The binder covered a patch of strands, short helices and loops on an S1 RNA-binding domain-containing protein from Isosphaeraceae. This surface mixed exposed hydrophobic side chains with charged and polar ones.

The target, possibly one domain of the full protein: MSAIGGSEWPFGDRLSPAKAGEWVTVRTRLGVGQTVRGRVIARRPFGVFVDIGVGFPALLEVIQFEGARQRRYNFEEYPAVGDTITARVVAFNDPNRQVALTQLNPHSYLDPSE

The starting antibody Fv: VH: QVQLQQSGAELVRPGTSVKISCKASGYNLNFFYMGWVKQRPGHGLEWIGDIIPLFGTTNYNEKFKGKATLTADTSSSTAYMQLSSLTSEDSAVYFCATLGITFNYWGQGTTLTVSS VL: DIQMTQSSSSFSVSLGDRTTITCKASEDINELVAWFQQKPGNAPRLLISGASYLQTGVPSRFSGSGSGKDYTLSITSLQTEDVATYYCQQILIYPPTFGGGTKLEIK

Here is the predicted structure of the unmutated complex.
Amino acid sequence: MSAIGGSEWPFGDRLSPAKAGEWVTVRTRLGVGQTVRGRVIARRPFGVFVDIGVGFPALLEVIQFEGARQRRYNFEEYPAVGDTITARVVAFNDPNRQVALTQLNPHSYLDPSE
Amino acid sequence: QVQLQQSGAELVRPGTSVKISCKASGYNLNFFYMGWVKQRPGHGLEWIGDIIPLFGTTNYNEKFKGKATLTADTSSSTAYMQLSSLTSEDSAVYFCATLGITFNYWGQGTTLTVSS
Amino acid sequence: DIQMTQSSSSFSVSLGDRTTITCKASEDINELVAWFQQKPGNAPRLLISGASYLQTGVPSRFSGSGSGKDYTLSITSLQTEDVATYYCQQILIYPPTFGGGTKLEIK
Repeated sequence: MSAIGGSEWPFGDRLSPAKAGEWVTVRTRLGVGQTVRGRVIARRPFGVFVDIGVGFPALLEVIQFEGARQRRYNFEEYPAVGDTITARVVAFNDPNRQVALTQLNPHSYLDPSE
Repeated sequence: QVQLQQSGAELVRPGTSVKISCKASGYNLNFFYMGWVKQRPGHGLEWIGDIIPLFGTTNYNEKFKGKATLTADTSSSTAYMQLSSLTSEDSAVYFCATLGITFNYWGQGTTLTVSS
Repeated sequence: DIQMTQSSSSFSVSLGDRTTITCKASEDINELVAWFQQKPGNAPRLLISGASYLQTGVPSRFSGSGSGKDYTLSITSLQTEDVATYYCQQILIYPPTFGGGTKLEIK
């Protein structure tokens, strides 16, 4: 479990054995590539946690923000707590029982010189 | 469970090319960065570049432009790194990795030995 | 490029001791620091991301802290399985760069 305070991870009880079946359900109900909407519930230097209504953390890392490879994001530019964002599911982090999100698209990754 | 399985060790002569594979399972390779890292004693860990396989877009460390070429085959869930014009300086262990901030998994490494 | 400097290449430490490994960035990296553990013959293993966020399955005797340019990995009550080389990494600014590594040895 994350430490209370600066190391807190949303949904702190997510790794308990009692939650294992619920995690399997999340994995079967969500698909990679699926568009989801959710509310930002926490901000961290590495990204934002989003409540997408599944009872487990969903993380949009700063390297997955729209345009992330073409620009540096300052922390003040991150979506604010309470904002609604749209993203796609890209992976499931089973050891952490966490959904990985992205806002990247093909045009976000094009080399500007091309 | 995420797993990155790399191809086996290579012993090759200078001036040749080699292609190292990294087969991903347990997640969809298409949407996430696949990075490549070189490890050599005295030089630490060096990021070579990465690719997002769905888009085919690559970014390279300037030091490795012309040396490394990154590709992926999404149908086989496999990323590749080709190293060209090999010299003894290319002898190292090479890793593939999902270099996400929290989604971070590494292959077992591929030892390349360039020897005359 | 951002240079990540680990000033000590190795430490000899006693079992049970507290050990601190430092990493200095050449510019402010906004806490986008990761710490990796690598044992001989293995790939690096992520311990801490975002300067202080312990990864799942990592023993609680590991902790991280820091801000700006200066970052620290601490191990309390050192165990034999903690013998490894430890690397810091920044990913705020492309290209990602690693520190030179700090090897812990038991004495």

No binder here was made or assayed, so all structures and binding effects are predictions. H: and L: mark the binder's heavy and light chains, each numbered sequentially, and unprefixed residues belong to the target. Every step mutated the template, meaning the best design up to that point.

## Step 1

Variant H:G100K + L:Y53D was predicted to be a severely compromised binder. H:G100, in CDR-H3, had grazed E61 and I63, while L:Y53, in CDR-L2, had rested against R44 and F46. The variant could not be placed reliably on the target. Lysine may have been too large for the glycine's space, and aspartate offered no ring to F46.

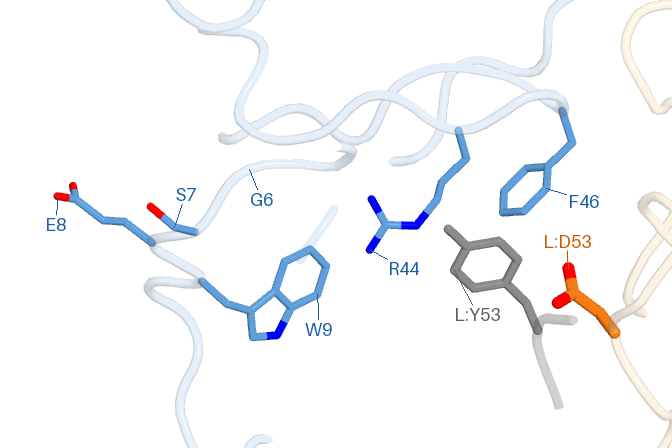
L:Y53D near R44 and F46, with the old side chain gray, the new one orange and target residues blue. Dashes in these pictures mark polar contacts in a single prediction; the text follows the consensus of the predictions, so the two can differ.

## Step 2

Relative to the template, H:D50S + H:F55P + L:Y53H seemed to disfavor complex formation in the model. In CDR-H2, serine gave up the salt bridge to R69, and proline lost the phenylalanine's contacts with N105, P106 and Y109. L:H53 kept F46 but not R44. Any of these losses could have contributed.

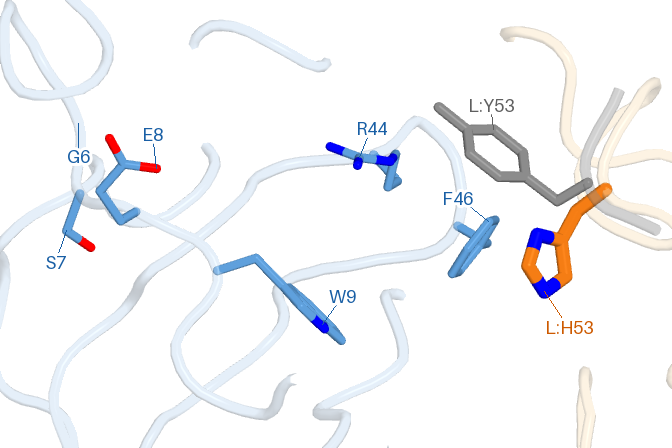
L:Y53H beside R44 and F46.

## Step 3

As I read the prediction, H:I52L + L:L32W was a heavy loss for binding. H:I52 had touched Y109, and L:L32, in CDR-L1, had nestled against P45, F46 and V62. No dependable complex emerged. Tryptophan may have overfilled that hydrophobic corner, although the change of branching at H:52 could also have mattered.

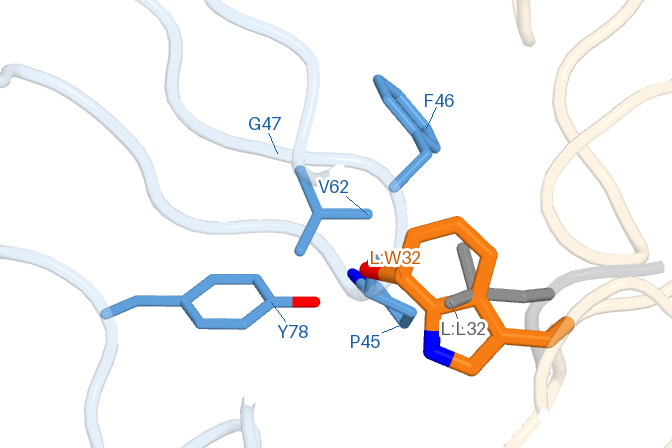
L:L32W among P45, F46 and V62.

## Step 4

Variant H:F55N + H:I101F + H:T102I behaved as an improved binder in the prediction, and became the template. H:F101 kept the isoleucine's contact with F46 and its backbone hydrogen bond to E61, and also reached V62. H:T102 had hydrogen-bonded to E61, N93 and Q98. Isoleucine retained only the backbone bond to E61 and left W9, but lay against both L59 and F46. H:N55 merely brushed Y109, while H:Y33 gained L104.

Fuller hydrophobic coverage around F46 plausibly outweighed the lost contacts, though the three mutations were not separated.

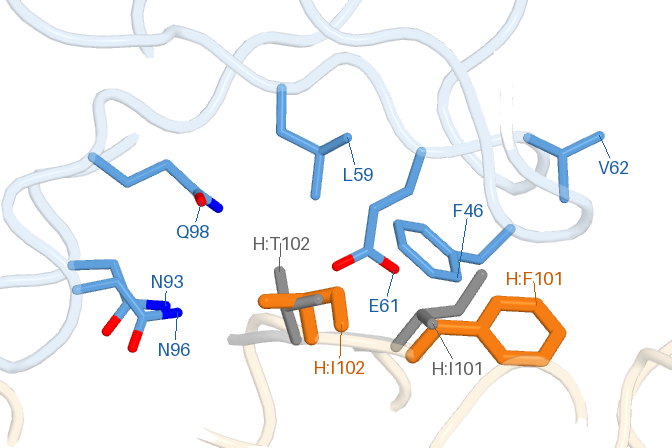
H:I101F and H:T102I near F46, L59, E61 and V62.

## Step 5

H:I102T + L:E31L + L:Y94E seemed to leave modelled complex formation about unchanged, so the template stayed. Threonine recovered its bonds to N93 and Q98 but gave up F46. L:L31 touched P45 just as glutamate had. L:E94 lost the tyrosine's hydrogen bond and packing with R69 and only skimmed R72. Either polar or hydrophobic contacts may serve at H:102, unless the other mutations masked a difference.

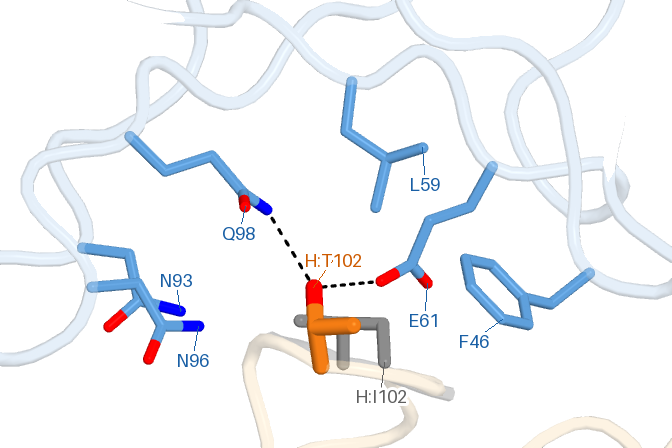
H:I102T near F46, L59, N93 and Q98.

## Step 6

I read H:F103H + L:N30R as a predicted loss for binding. H:F103 had touched A91 and bonded to E61 through its backbone. Histidine contacted A91, F92, N93 and A100, without that bond. L:N30 had hardly reached P45, whereas arginine found N74 and the backbone of Y73. The binder moved, however, and H:F32 left Q64 while H:F101 left V62. New contacts apparently did not pay for the rearrangement.

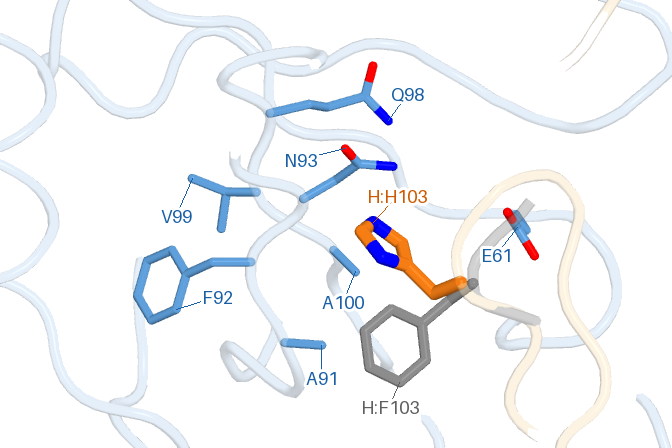
H:F103H near E61, A91, F92 and N93.

## Step 7

Variant H:G100V + L:Y53M was computed to be a much poorer binder. Valine made only glancing contact with E61, Q64 and A100. In this template L:Y53 spanned R44, F46 and F49, of which methionine kept just F46. The binder settled differently, separating H:F101 from F46 and H:Y33 from R69. A branched side chain may have crowded CDR-H3, and a flexible thioether probably replaced the broad ring poorly.

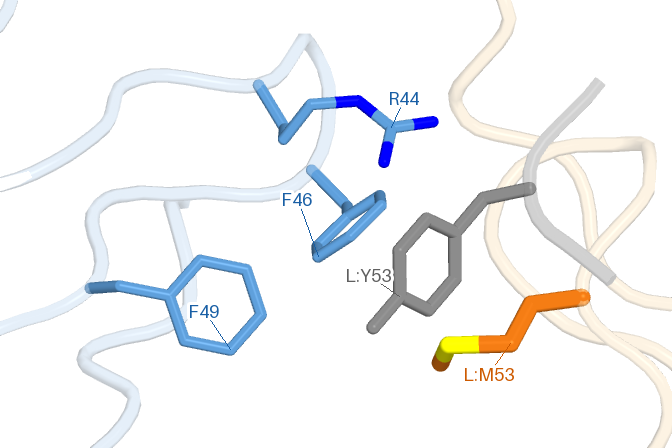
L:Y53M with R44, F46 and F49.

## Step 8

Relative to the template, H:Y105Q + L:S52Y was predicted to strongly disfavor complex formation. H:Y105, at the end of CDR-H3, had hydrogen-bonded to N93. Glutamine, polar but shorter, made no lasting contact. L:52 stayed off the target as either serine or tyrosine. The binder shifted and H:F101 lost V62, suggesting that H:Y105 had helped to position the loop.

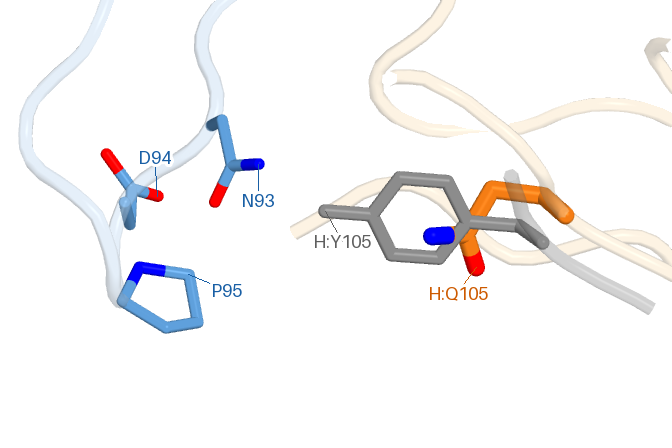
H:Y105Q near N93, D94 and P95.

## Step 9

To my eye, H:G100A + H:Y105Q was a large predicted loss for binding. Alanine only brushed I63, and glutamine again missed N93. The binder moved, losing the contacts of H:F32 with Q64 and H:F101 with V62. Because H:Y105Q was also in the previous step, this result could not show whether a methyl group at H:100 was harmful in itself.

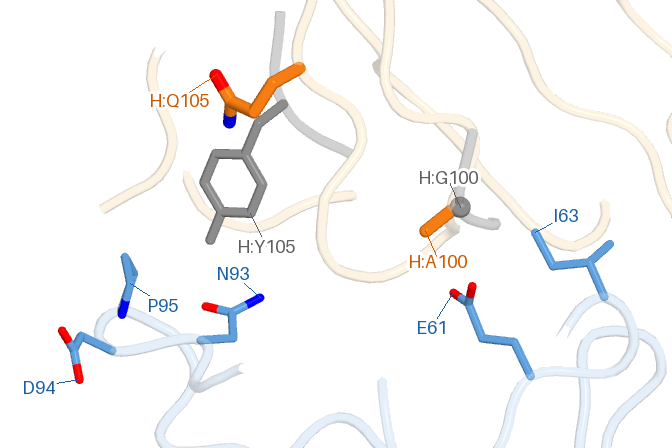
H:G100A and H:Y105Q near E61, I63 and N93.

## Step 10

Variant H:Y27F + L:G50L came out as a badly compromised binder in the model. H:Y27, in CDR-H1, had leaned on A91, and L:G50 had sat at the edge of P45 and F46. No credible placement was found. Removing a hydroxyl was the milder chemical change, so I suspected that leucine lacked room beside F46.

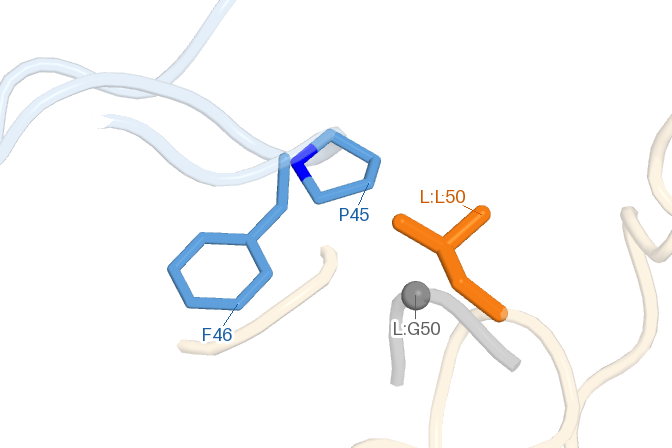
L:G50L next to P45 and F46.

## Step 11

H:N55H + H:F103P appeared to weigh heavily against modelled complex formation, and left the binding arrangement unresolved. H:N55 had been peripheral, just reaching Y109. H:F103 had engaged A91 and E61. Proline removes both the ring and the backbone amide hydrogen, and restricts loop shape, which made it the likelier cause.

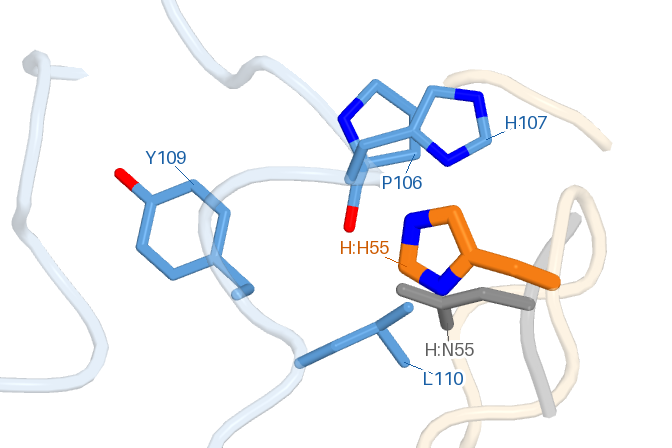
H:N55H near P106, H107 and Y109, with the variant laid onto the earlier design's pose.

## Step 12

The way I saw it, L:L92N + L:P96Y was a predicted gain for binding, and it became the template. Both mutations lay in CDR-L3. L:L92 had scarcely met R72, whereas L:N92 hydrogen-bonded to it through the backbone. L:96 made no persistent target contact before or after. Meanwhile L:Y94 lost its bond to R69, and H:F32 lost Q64. The pair may have reshaped the loop to suit R72, but neither mutation could be credited alone.

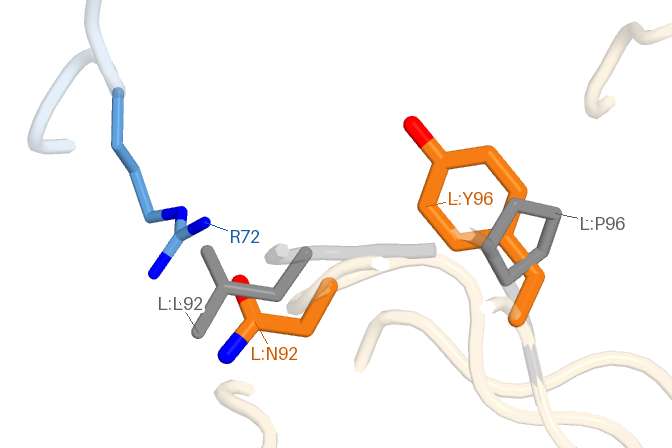
L:L92N and L:P96Y, shown with R72.

## Step 13

Variant H:T57S + H:F103W + H:Y105K was predicted to be a weaker binder. Serine formed hydrogen bonds to R69, which threonine had only grazed. Tryptophan touched A91 and F92 but surrendered N93 and the backbone bond to E61. Lysine failed to replace the tyrosine's bond to N93, and H:I102 lost F46. Disruption along CDR-H3 probably outweighed the gain at R69.

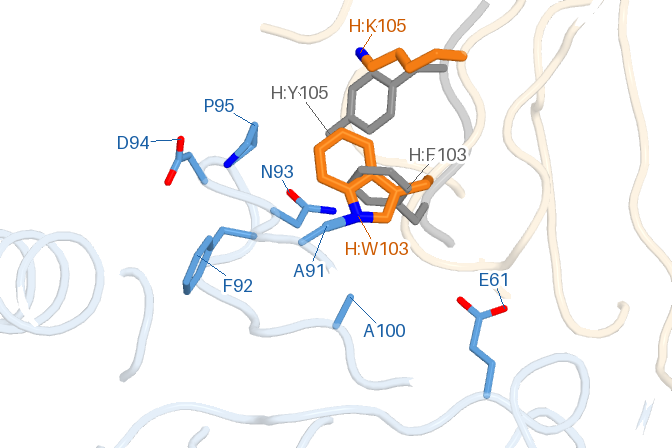
H:F103W and H:Y105K near E61, A91, F92 and N93.

## Step 14

Relative to the template, H:L99G + L:N92Y + L:I93D was expected to disfavor complex formation. L:Y92 traded the backbone bond to R72 for packing against it and a hydrogen bond to N74. L:D93 kept the isoleucine's contact with R72 and added a salt bridge. In CDR-H3, glycine gave up most of the leucine's contact with I63, and H:Y33 lost its bond to that residue's backbone. An exposed salt bridge may have been poor compensation for a looser fit at I63.

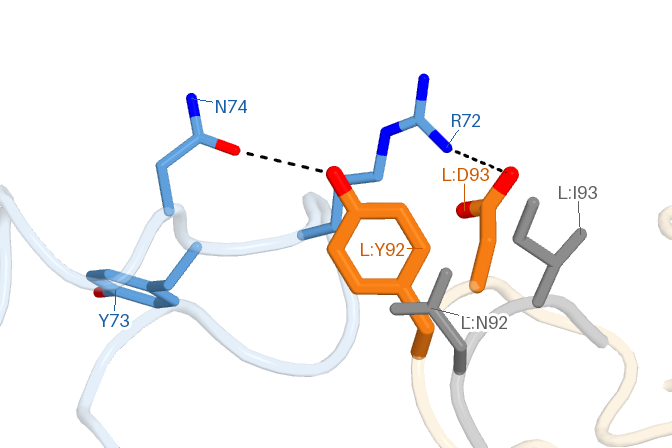
L:N92Y and L:I93D beside R72, Y73 and N74.

## Step 15

I took H:T57I + H:F103Y + L:N92D to be a non-event for predicted binding, and the template stayed. H:I57 gained a backbone bond to the previously marginal R69. L:D92 replaced its backbone bond to R72 with packing and a salt bridge. H:Y103 kept N93 but lost A91 and the bond to E61. Gains and losses may have cancelled, and that bond was evidently not indispensable.

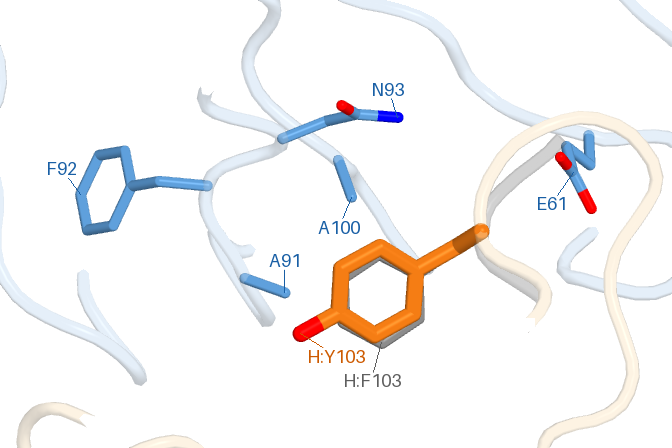
H:F103Y near E61, A91 and N93.

## The resulting design

The best design came from step 12 and carried H:F55N + H:I101F + H:T102I + L:L92N + L:P96Y. Its predicted binding was far better than the start's, with moderate confidence in the interface.

Its sequence: VH: QVQLQQSGAELVRPGTSVKISCKASGYNLNFFYMGWVKQRPGHGLEWIGDIIPLNGTTNYNEKFKGKATLTADTSSSTAYMQLSSLTSEDSAVYFCATLGFIFNYWGQGTTLTVSS VL: DIQMTQSSSSFSVSLGDRTTITCKASEDINELVAWFQQKPGNAPRLLISGASYLQTGVPSRFSGSGSGKDYTLSITSLQTEDVATYYCQQINIYPYTFGGGTKLEIK

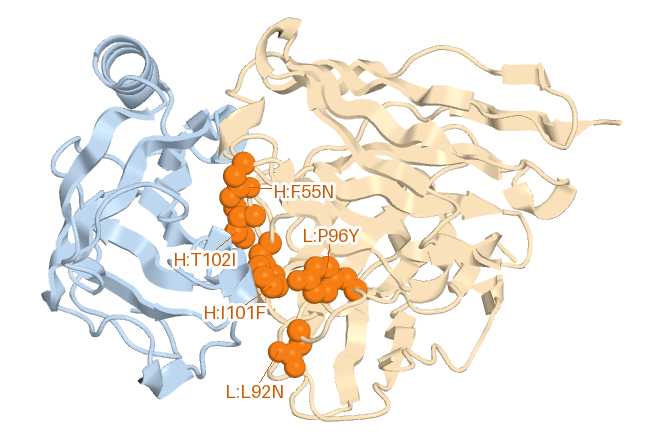
The final complex, with the target pale blue, the binder pale orange and side chains that differ from the start as orange spheres.

## What the target wanted

The predictions favored hydrophobic coverage of F46, L59 and I63 by CDR-H3, with leucine at H:99, phenylalanine at H:101 and isoleucine at H:102, where threonine also seemed workable. The loop's backbone bonded to E61. They favored phenylalanine or perhaps tyrosine at H:103, tyrosine at H:105 to reach N93, and tyrosine at L:53 across R44, F46 and F49. At the arginines, the best design paired H:D50 with R69 and the backbone of L:N92 with R72, alongside L:Y96. Extra salt bridges to R72 brought no net predicted gain.

The predictions argued against enlarging H:G100, L:G50 or L:L32, putting proline at H:103, and replacing H:Y105 or L:Y53. Each warning rested on combined mutations, so it marked a likely risk rather than an isolated effect.